# Minibinder variants against gamma-glutamylcyclotransferase (Rhizobiaceae)

Target, gamma-glutamylcyclotransferase: MDLTQMMERCPGATLVGFGYLPDHVLCFPRRSKNRGCGVSSVEPKIGHDTWGIVWKLSEADLAALDKSEGYRRDRDPTANAYNRITVTINLNGRQLETETYVASPQEGSHLPNSAYLKHLRDGASHHGLPEAYQSFLAALPDDQSTL

Starting binder: MFDEEFYRALYEAIRRRRYLRRRRSGGRLYFIVRMEADGGRYLVAFPVPLDDDDDDDLSDEEEERALLEAVERFRSSDDRERFII

A model of the two together, with the target as the first chain:
Amino acid sequence: MDLTQMMERCPGATLVGFGYLPDHVLCFPRRSKNRGCGVSSVEPKIGHDTWGIVWKLSEADLAALDKSEGYRRDRDPTANAYNRITVTINLNGRQLETETYVASPQEGSHLPNSAYLKHLRDGASHHGLPEAYQSFLAALPDDQSTL
Amino acid sequence: MFDEEFYRALYEAIRRRRYLRRRRSGGRLYFIVRMEADGGRYLVAFPVPLDDDDDDDLSDEEEERALLEAVERFRSSDDRERFII
Repeated sequence: MDLTQMMERCPGATLVGFGYLPDHVLCFPRRSKNRGCGVSSVEPKIGHDTWGIVWKLSEADLAALDKSEGYRRDRDPTANAYNRITVTINLNGRQLETETYVASPQEGSHLPNSAYLKHLRDGASHHGLPEAYQSFLAALPDDQSTL
Repeated sequence: MFDEEFYRALYEAIRRRRYLRRRRSGGRLYFIVRMEADGGRYLVAFPVPLDDDDDDDLSDEEEERALLEAVERFRSSDDRERFII
């Protein structure tokens, strides 16, 4: 979720910094009909880190975000577009228990659009994220790639 | 949870006016603070609950007060709020 979208959905959210989720890799297991492209998630993968923006949210903002992500706690997780899970991330050397959304997978190949990848790449460069992560992002195919 | 060094660095940055005022889509005002604490670099963006018309007329003292109030709300909201990535 980009910065603007978070601020619109969660007007009381405080941005706290950039952190990473250890032993997870960025993936695109699902498609958004509204965007016509793959949407981001993470999946377990030892030795990989996935970087993101860390936010602090009220309970009201979190509830609104759950609704936006299609997460309901009172039903089978396979019925949700995204499921919210608790993970431990690293923020500037500190371990922090956080929430994150993991997409329910859909069959087929799903790729992000070029605008989304540009935002990720530009953000990683601007904020000086590790060279290995920037190289990983640079190698990702977009939905205009020929496979 | 953040420690005393984090908050000390945050208050010092604010006292020295080391923050930026930014308006985002939808007209909401944010204060952005960059600082270092515990060997790490932080970028913290606080939403400020001010009317759009009011923020154009703020004095430096009113801006600092609004930002300090936002920090106190952030600091006091520990167990009832969640971190998300």

Structures and outcomes on this page are all computed, not measured, so every statement about binding is a prediction.

## Strands 2 and 3, facing the target's first residues and first strand

The first variant carries Tyr30 to Ile. Tyr30 sits on the binder's strand 2, where its ring packs against the target's Met7. Tyr30 to Ile probably impairs binding, according to the model, and the starting design stays the incumbent. Ile30 still reaches Met7, and elsewhere the binder's Tyr42 gains a hydrogen bond to the target's Arg94. A likely reason for the loss is size: Ile offers less surface to Met7 than an aromatic ring does.

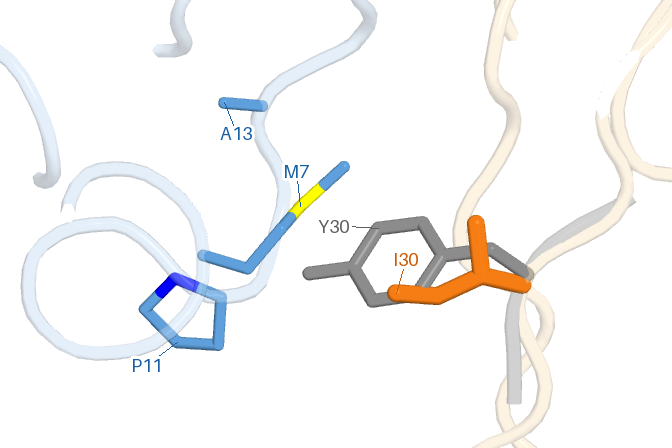
Tyr30 to Ile beside the target's Met7, Pro11 and Ala13, with the old side chain in gray, the new one in orange and the target's residues in blue. Dashes in these pictures mark polar contacts in a single prediction; the discussion ignores those that don't recur across predictions.

This variant has two mutations, Ser25 to Asn and Phe46 to Ile. Ser25 lies in a binder loop and has no lasting contact with the target. Phe46, on strand 3, packs against the target's Thr14. The pair was evaluated for its effect on binding to the target, and the predicted call is strongly unfavorable. Both mutations are dropped. The model does not place either new residue reliably, so there are no new contacts to interpret. Phe46 is the one with a contact to lose, but this variant alone cannot divide the blame.

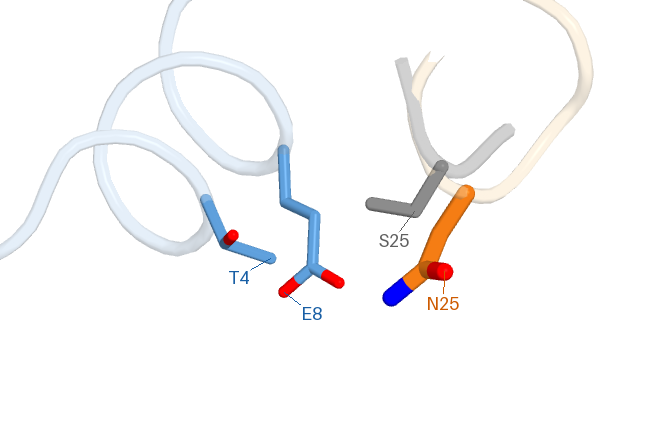
Ser25 to Asn, with the target's Thr4 and Glu8.

Val44 to Leu is a mutation on strand 3. Val44 makes only glancing contact with the target's Thr14, Leu15 and Val16. The interface with the target after Val44 to Leu is plausibly more stable, as modelled, and Leu44 is carried forward in a new incumbent. Leu44 now packs firmly on Val16, and the neighboring Pro47 picks up Thr14, while the binder's Phe2 lets go of Val16. The extra length of an apolar side chain probably covers this apolar patch better.

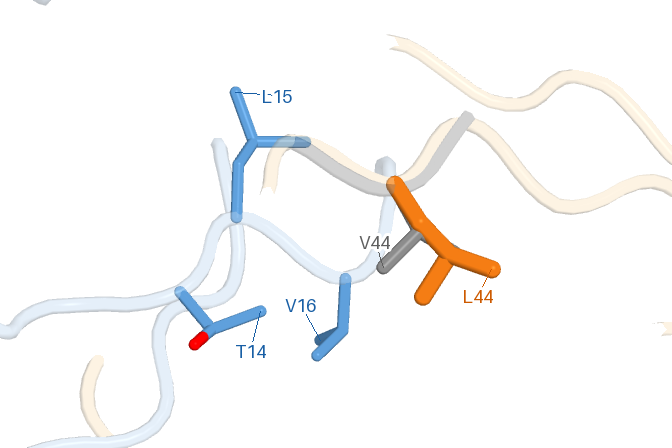
Val44 to Leu over the target's Thr14, Leu15 and Val16.

Arg41 to Lys changes the near end of strand 3. Arg41 holds the target's Asn92 through a hydrogen bond made by its own backbone. Looking at Arg41 to Lys today. Predicted call: does nothing to binding. The incumbent keeps Arg41. Lys41 makes the same backbone hydrogen bond to Asn92. That fits the result, since the mutation keeps the positive charge and the contact does not depend on the side chain.

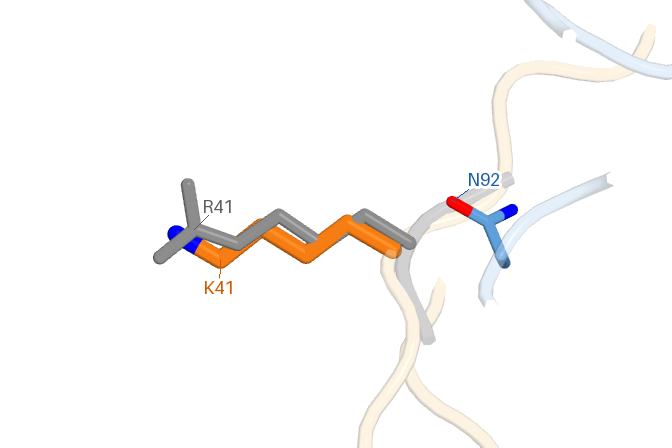
Arg41 to Lys next to the target's Asn92.

## Strand 3 and the loop leading into strand 4

Asp78 to Leu falls in the loop before strand 4. In the incumbent, Asp78 has no lasting contact with the target. There is reason to expect that Asp78 to Leu makes binding to the target neither stronger nor weaker, so Asp78 stays. Leu78 finds no steady partner either. The modelled binder does settle differently: its Arg80 gains a salt bridge with the target's Glu99, while Ser77 loses its hydrogen bond to Lys56. A side chain that touches nothing before or after probably has little direct say.

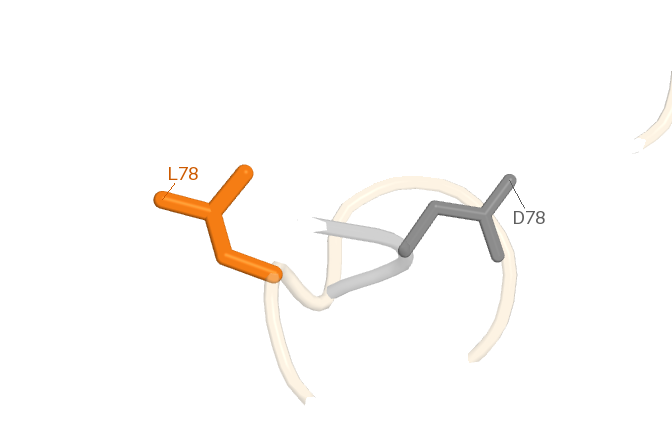
Asp78 to Leu, with the old binder laid onto the new pose and no target residue close enough to draw.

Ala45 to Lys is on strand 3. Ala45 pairs backbone to backbone with the target's Leu15, and its side chain is too small to add much. For the binder carrying Ala45 to Lys, the association with the target is predicted to be disfavored relative to the incumbent, which keeps Ala45. Lys45 holds the Leu15 pairing and also packs on Met7 and Leu15, but the binder shifts, and Leu43 loses its backbone pairing with the target's Gly17. A long, charged side chain among apolar neighbors is a plausible cause.

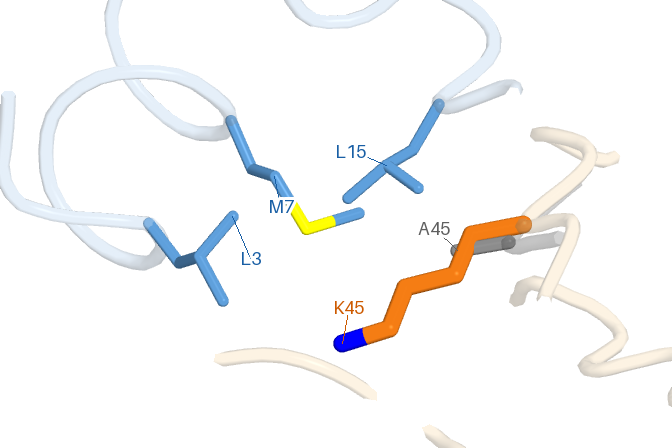
Ala45 to Lys near the target's Leu3, Met7 and Leu15.

Phe46 to Gly returns to strand 3, this time as a single mutation. Phe46 packs on the target's Thr14. Phe46 to Gly probably impairs binding badly, by the model's reckoning, and Phe46 remains. Gly46 only grazes Ala13. Losses spread to neighbors as well: Leu44 comes off the target's Val16, Pro47 off Ala13 and Arg24 off Met7. Glycine has no side chain to fill the space of a large aromatic ring, which likely explains much of the drop.

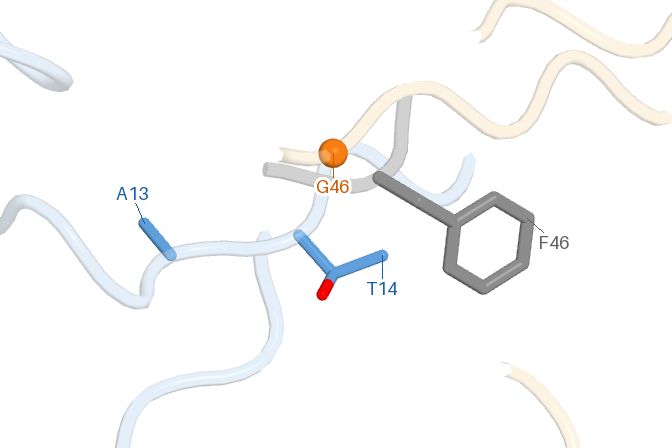
Phe46 to Gly, with the target's Ala13 and Thr14.

## Strand 4 and the two ends of the binder

Phe83 to Met sits on strand 4. Phe83 packs on the target's Lys56, Leu96 and Thr98 and pairs through its backbone with Glu99. The mutation was evaluated for its effect on binding to the target, and the predicted call is unfavorable. Phe83 is kept. Met83 retains the Glu99 pairing and lands among Tyr20, Leu21, Gly52, Val54 and Ile89, so its own contacts do not explain the result. The binder's Arg82 does lose its backbone pairing with the target's Leu57, which may be part of the cost.

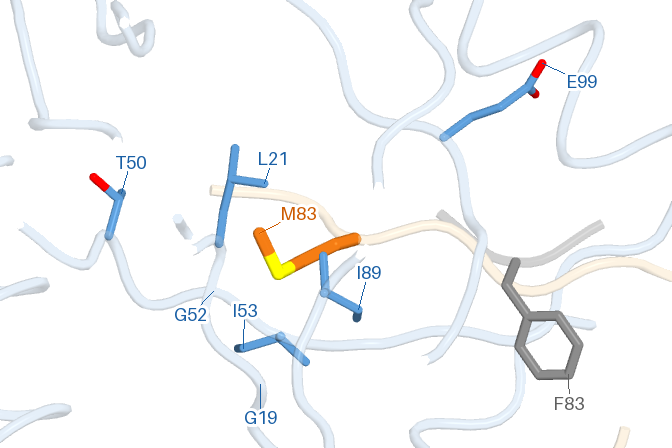
Phe83 to Met, with the old binder laid onto the new pose, near the target's Gly19, Leu21, Thr50, Gly52, Ile53, Ile89 and Glu99.

Phe2 to Leu is in the loop at the binder's start. Phe2 packs on the target's Leu91. The interface with the target after Phe2 to Leu is plausibly as stable as before, on the computed evidence, and the incumbent does not change. Leu2 gives up Leu91 and only brushes Arg94. The contact at this position appears to contribute little in this background.

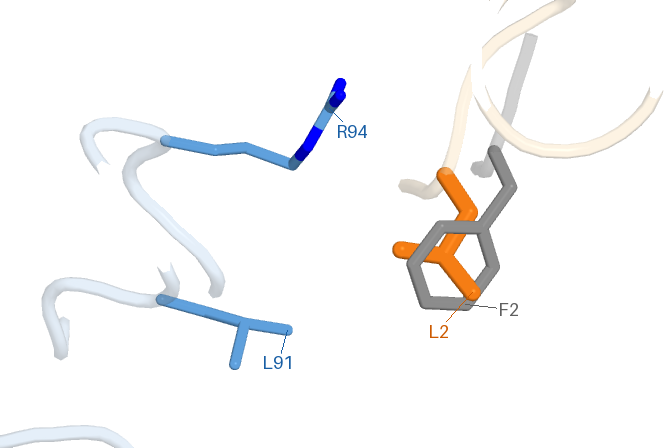
Phe2 to Leu beside the target's Leu91 and Arg94.

Ile84 to Asp is on strand 4. Ile84 pairs backbone to backbone with the target's Trp55 and packs on Trp55, Leu57, Glu99 and Tyr101. Looking at Ile84 to Asp today. Predicted call: reduces binding. Ile84 stays. The binder moves, and Asp84 keeps just one contact, a backbone pairing with Ile53. Putting a negative charge where an apolar side chain had packed, with the target's Glu99 close by, is the likely problem.

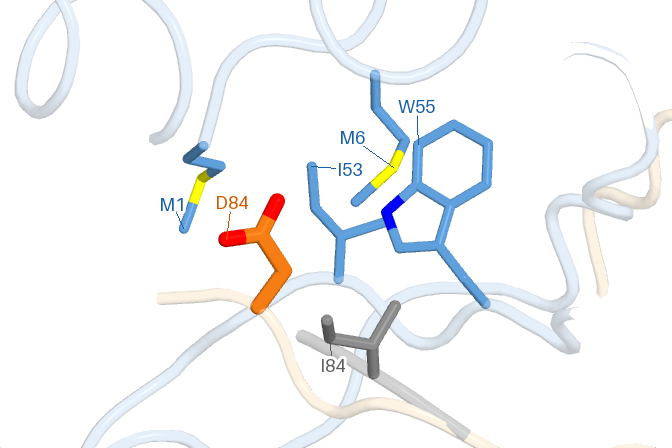
Ile84 to Asp, with the old binder laid onto the new pose, near the target's Met1, Met6, Ile53 and Trp55.

This variant joins Ala45 to Gln on strand 3 with Phe83 to His on strand 4. Ala45 pairs with the target's Leu15 through its backbone; Phe83 packs on Lys56, Leu96 and Thr98 and pairs with Glu99. There is reason to expect that the two mutations together make binding to the target weaker, and neither is carried forward. Both backbone pairings survive, Gln45 packs on Leu15, and His83 adds Val54 to its neighbors. However, Leu43 loses its pairing with Gly17. More polar side chains at largely apolar contacts may be to blame, though the shares of the two cannot be separated.

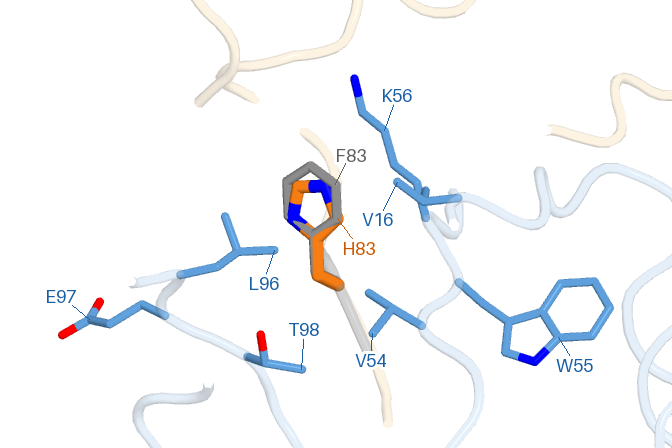
Phe83 to His among the target's Val16, Val54, Trp55, Lys56, Leu96, Glu97 and Thr98.

Ile85 to Glu alters the binder's last residue. Ile85 packs on the target's Gly19, Gly52, Val54 and Ile89, with backbone hydrogen bonds to Glu99 and Thr100. For the binder carrying Ile85 to Glu, the association with the target is expected to be disfavored relative to the incumbent, so Ile85 stays. Glu85 relocates: it packs on Leu26, Ser41 and Val42, bonds to Ser40 and pairs with Met1. Those contacts probably do not repay the loss of an apolar side chain from an apolar site.

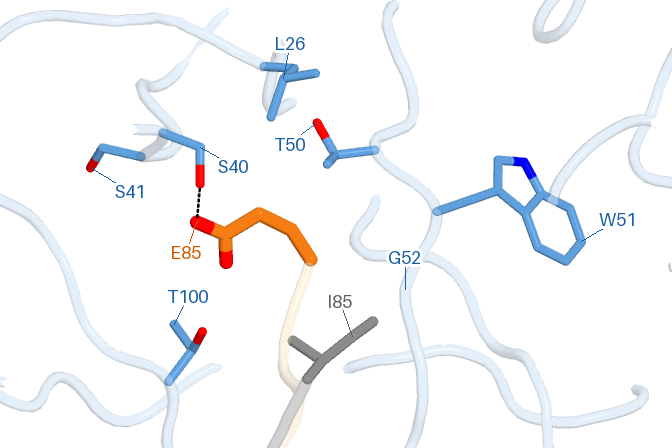
Ile85 to Glu, with the old binder laid onto the new pose, near the target's Leu26, Ser40, Ser41, Thr50, Trp51, Gly52 and Thr100.

## The binder's first residue, strand 3 and strand 4

Here Asp38 to Asn, in a loop, comes with Leu43 to Met, on strand 3. Asp38 forms a salt bridge with the target's Arg94. Leu43 packs on Leu15 and pairs with Gly17. The two mutations together probably make no difference to binding, as predicted, and the incumbent keeps Asp38 and Leu43. Asn38 still lies against Arg94 without the charge pairing, while Met43 keeps its old contacts and adds Phe18 and His127. Gains and losses may cancel, but the pair cannot show that.

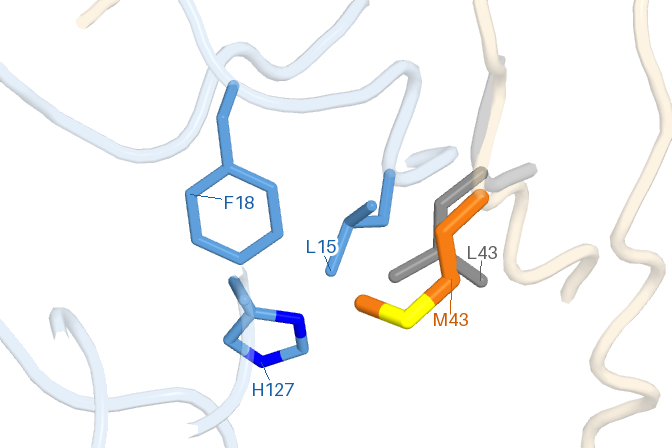
Leu43 to Met near the target's Leu15, Phe18 and His127.

Met1 to Phe changes the binder's first residue, which packs on the target's Leu96. The mutation was evaluated for its effect on binding to the target, and the predicted call is favorable. Phe1 joins Leu44 in the new incumbent. Phe1 spans Leu91, Arg94 and Leu96 and adds a backbone hydrogen bond to Arg94. Asp3 loses its salt bridge with Arg94 in this model, yet the broader aromatic surface seems to outweigh that.

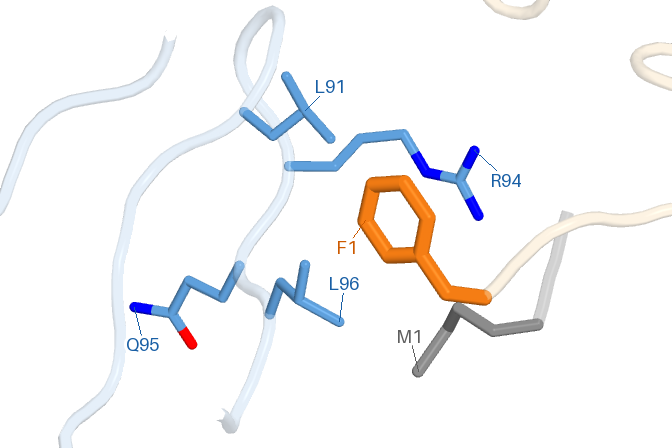
Met1 to Phe over the target's Leu91, Arg94, Gln95 and Leu96.

Leu43 to Ile goes back to strand 3. Leu43 pairs with the target's Gly17 and packs on Phe18. The interface with the target after Leu43 to Ile is plausibly less stable in the model's view, and Leu43 is retained. Ile43 makes the same two contacts, so they do not account for the result. Nearby, Asp38 stops packing on Arg94 and Tyr42 on Val16, but other contacts form, and the cause stays open.

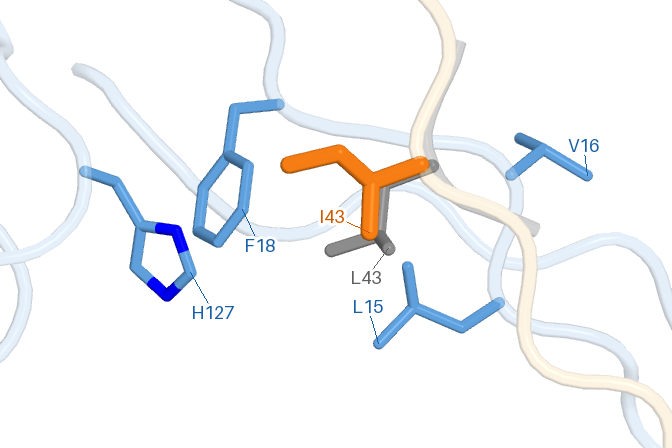
Leu43 to Ile beside the target's Leu15, Val16, Phe18 and His127.

Arg82 to Tyr and Ile84 to Ser arrive together on strand 4. Arg82 pairs with the target's Trp55, packs on Leu57 and Leu62, and forms a salt bridge with Glu99, but also lies near the like-charged Arg84. Ile84 pairs with Ile53 and packs on Trp55 and Tyr101. Looking at Arg82 to Tyr with Ile84 to Ser today. Predicted call: enhances binding. Both are carried forward. Tyr82 keeps the Trp55 pairing and packs on Met6, Trp55, Leu57, Leu65, Glu99, Thr100 and Tyr101. Ser84 keeps the Ile53 pairing and forms a hydrogen bond with Trp55. The wide aromatic contact of Tyr82 is a plausible source of the gain, but neither mutation has been tried alone.

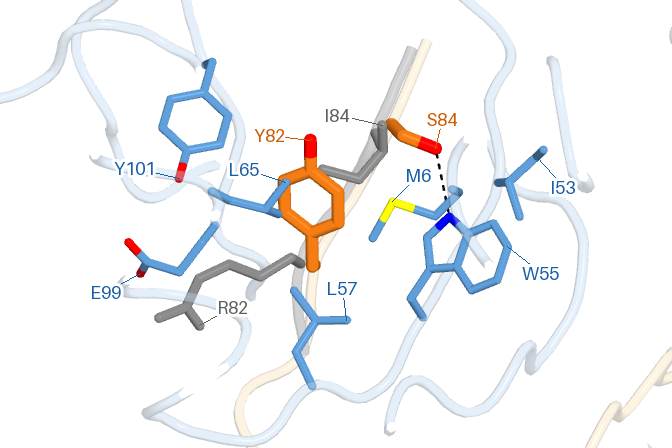
Arg82 to Tyr and Ile84 to Ser, with the target's Met6, Ile53, Trp55, Leu57, Leu65, Glu99 and Tyr101.

## The best design and what this target wants

The best design carries Val44 to Leu, Met1 to Phe, Arg82 to Tyr and Ile84 to Ser, and is predicted to bind far better than the starting one.

Final binder: FFDEEFYRALYEAIRRRRYLRRRRSGGRLYFIVRMEADGGRYLLAFPVPLDDDDDDDLSDEEEERALLEAVERFRSSDDREYFSI

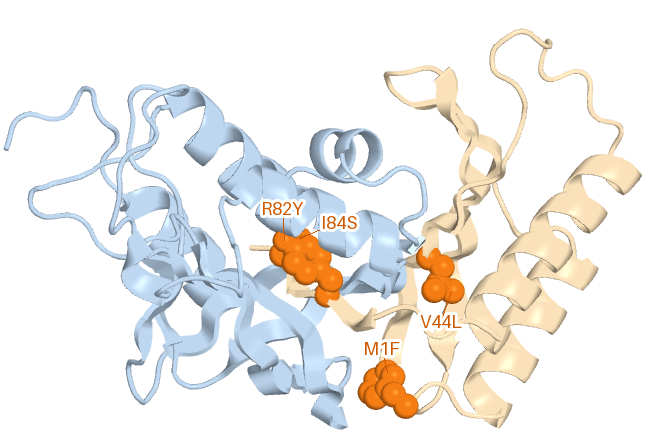
The whole final complex, with the target in pale blue, the binder in pale orange and the side chains that differ from the start as orange spheres.

The predictions favor a binder that lines two of its strands against the target and fills the gaps with apolar and aromatic side chains. Strand 3 runs along the target's Thr14 to Gly17. Position 46 there wants a large aromatic: Gly does very badly alone, and Ile does very badly alongside a second mutation. Position 44 favors Leu over Val. Position 45 is best left small, as Lys costs binding and Gln does no better in company with another change. Position 43 favors Leu over Ile; Met looks tolerable, though only tested with a partner.

Strand 4 pairs with the target around Ile53 to Leu57 and Glu99. Position 83 favors Phe over Met, and probably over His. Position 82 accepts Tyr and position 84 accepts Ser as a pair, while a charged Asp at 84 is disfavored. The apolar end at position 85 should not become Glu.

At the edges, an aromatic at position 1 suits the surface formed by Leu91, Arg94 and Leu96, and Tyr30 is preferred to Ile against Met7. Positions 2, 41 and 78 tolerate the swaps tried, so they offer little leverage. The main things to avoid are charges set into apolar contacts and the loss of large side chains that already fill them.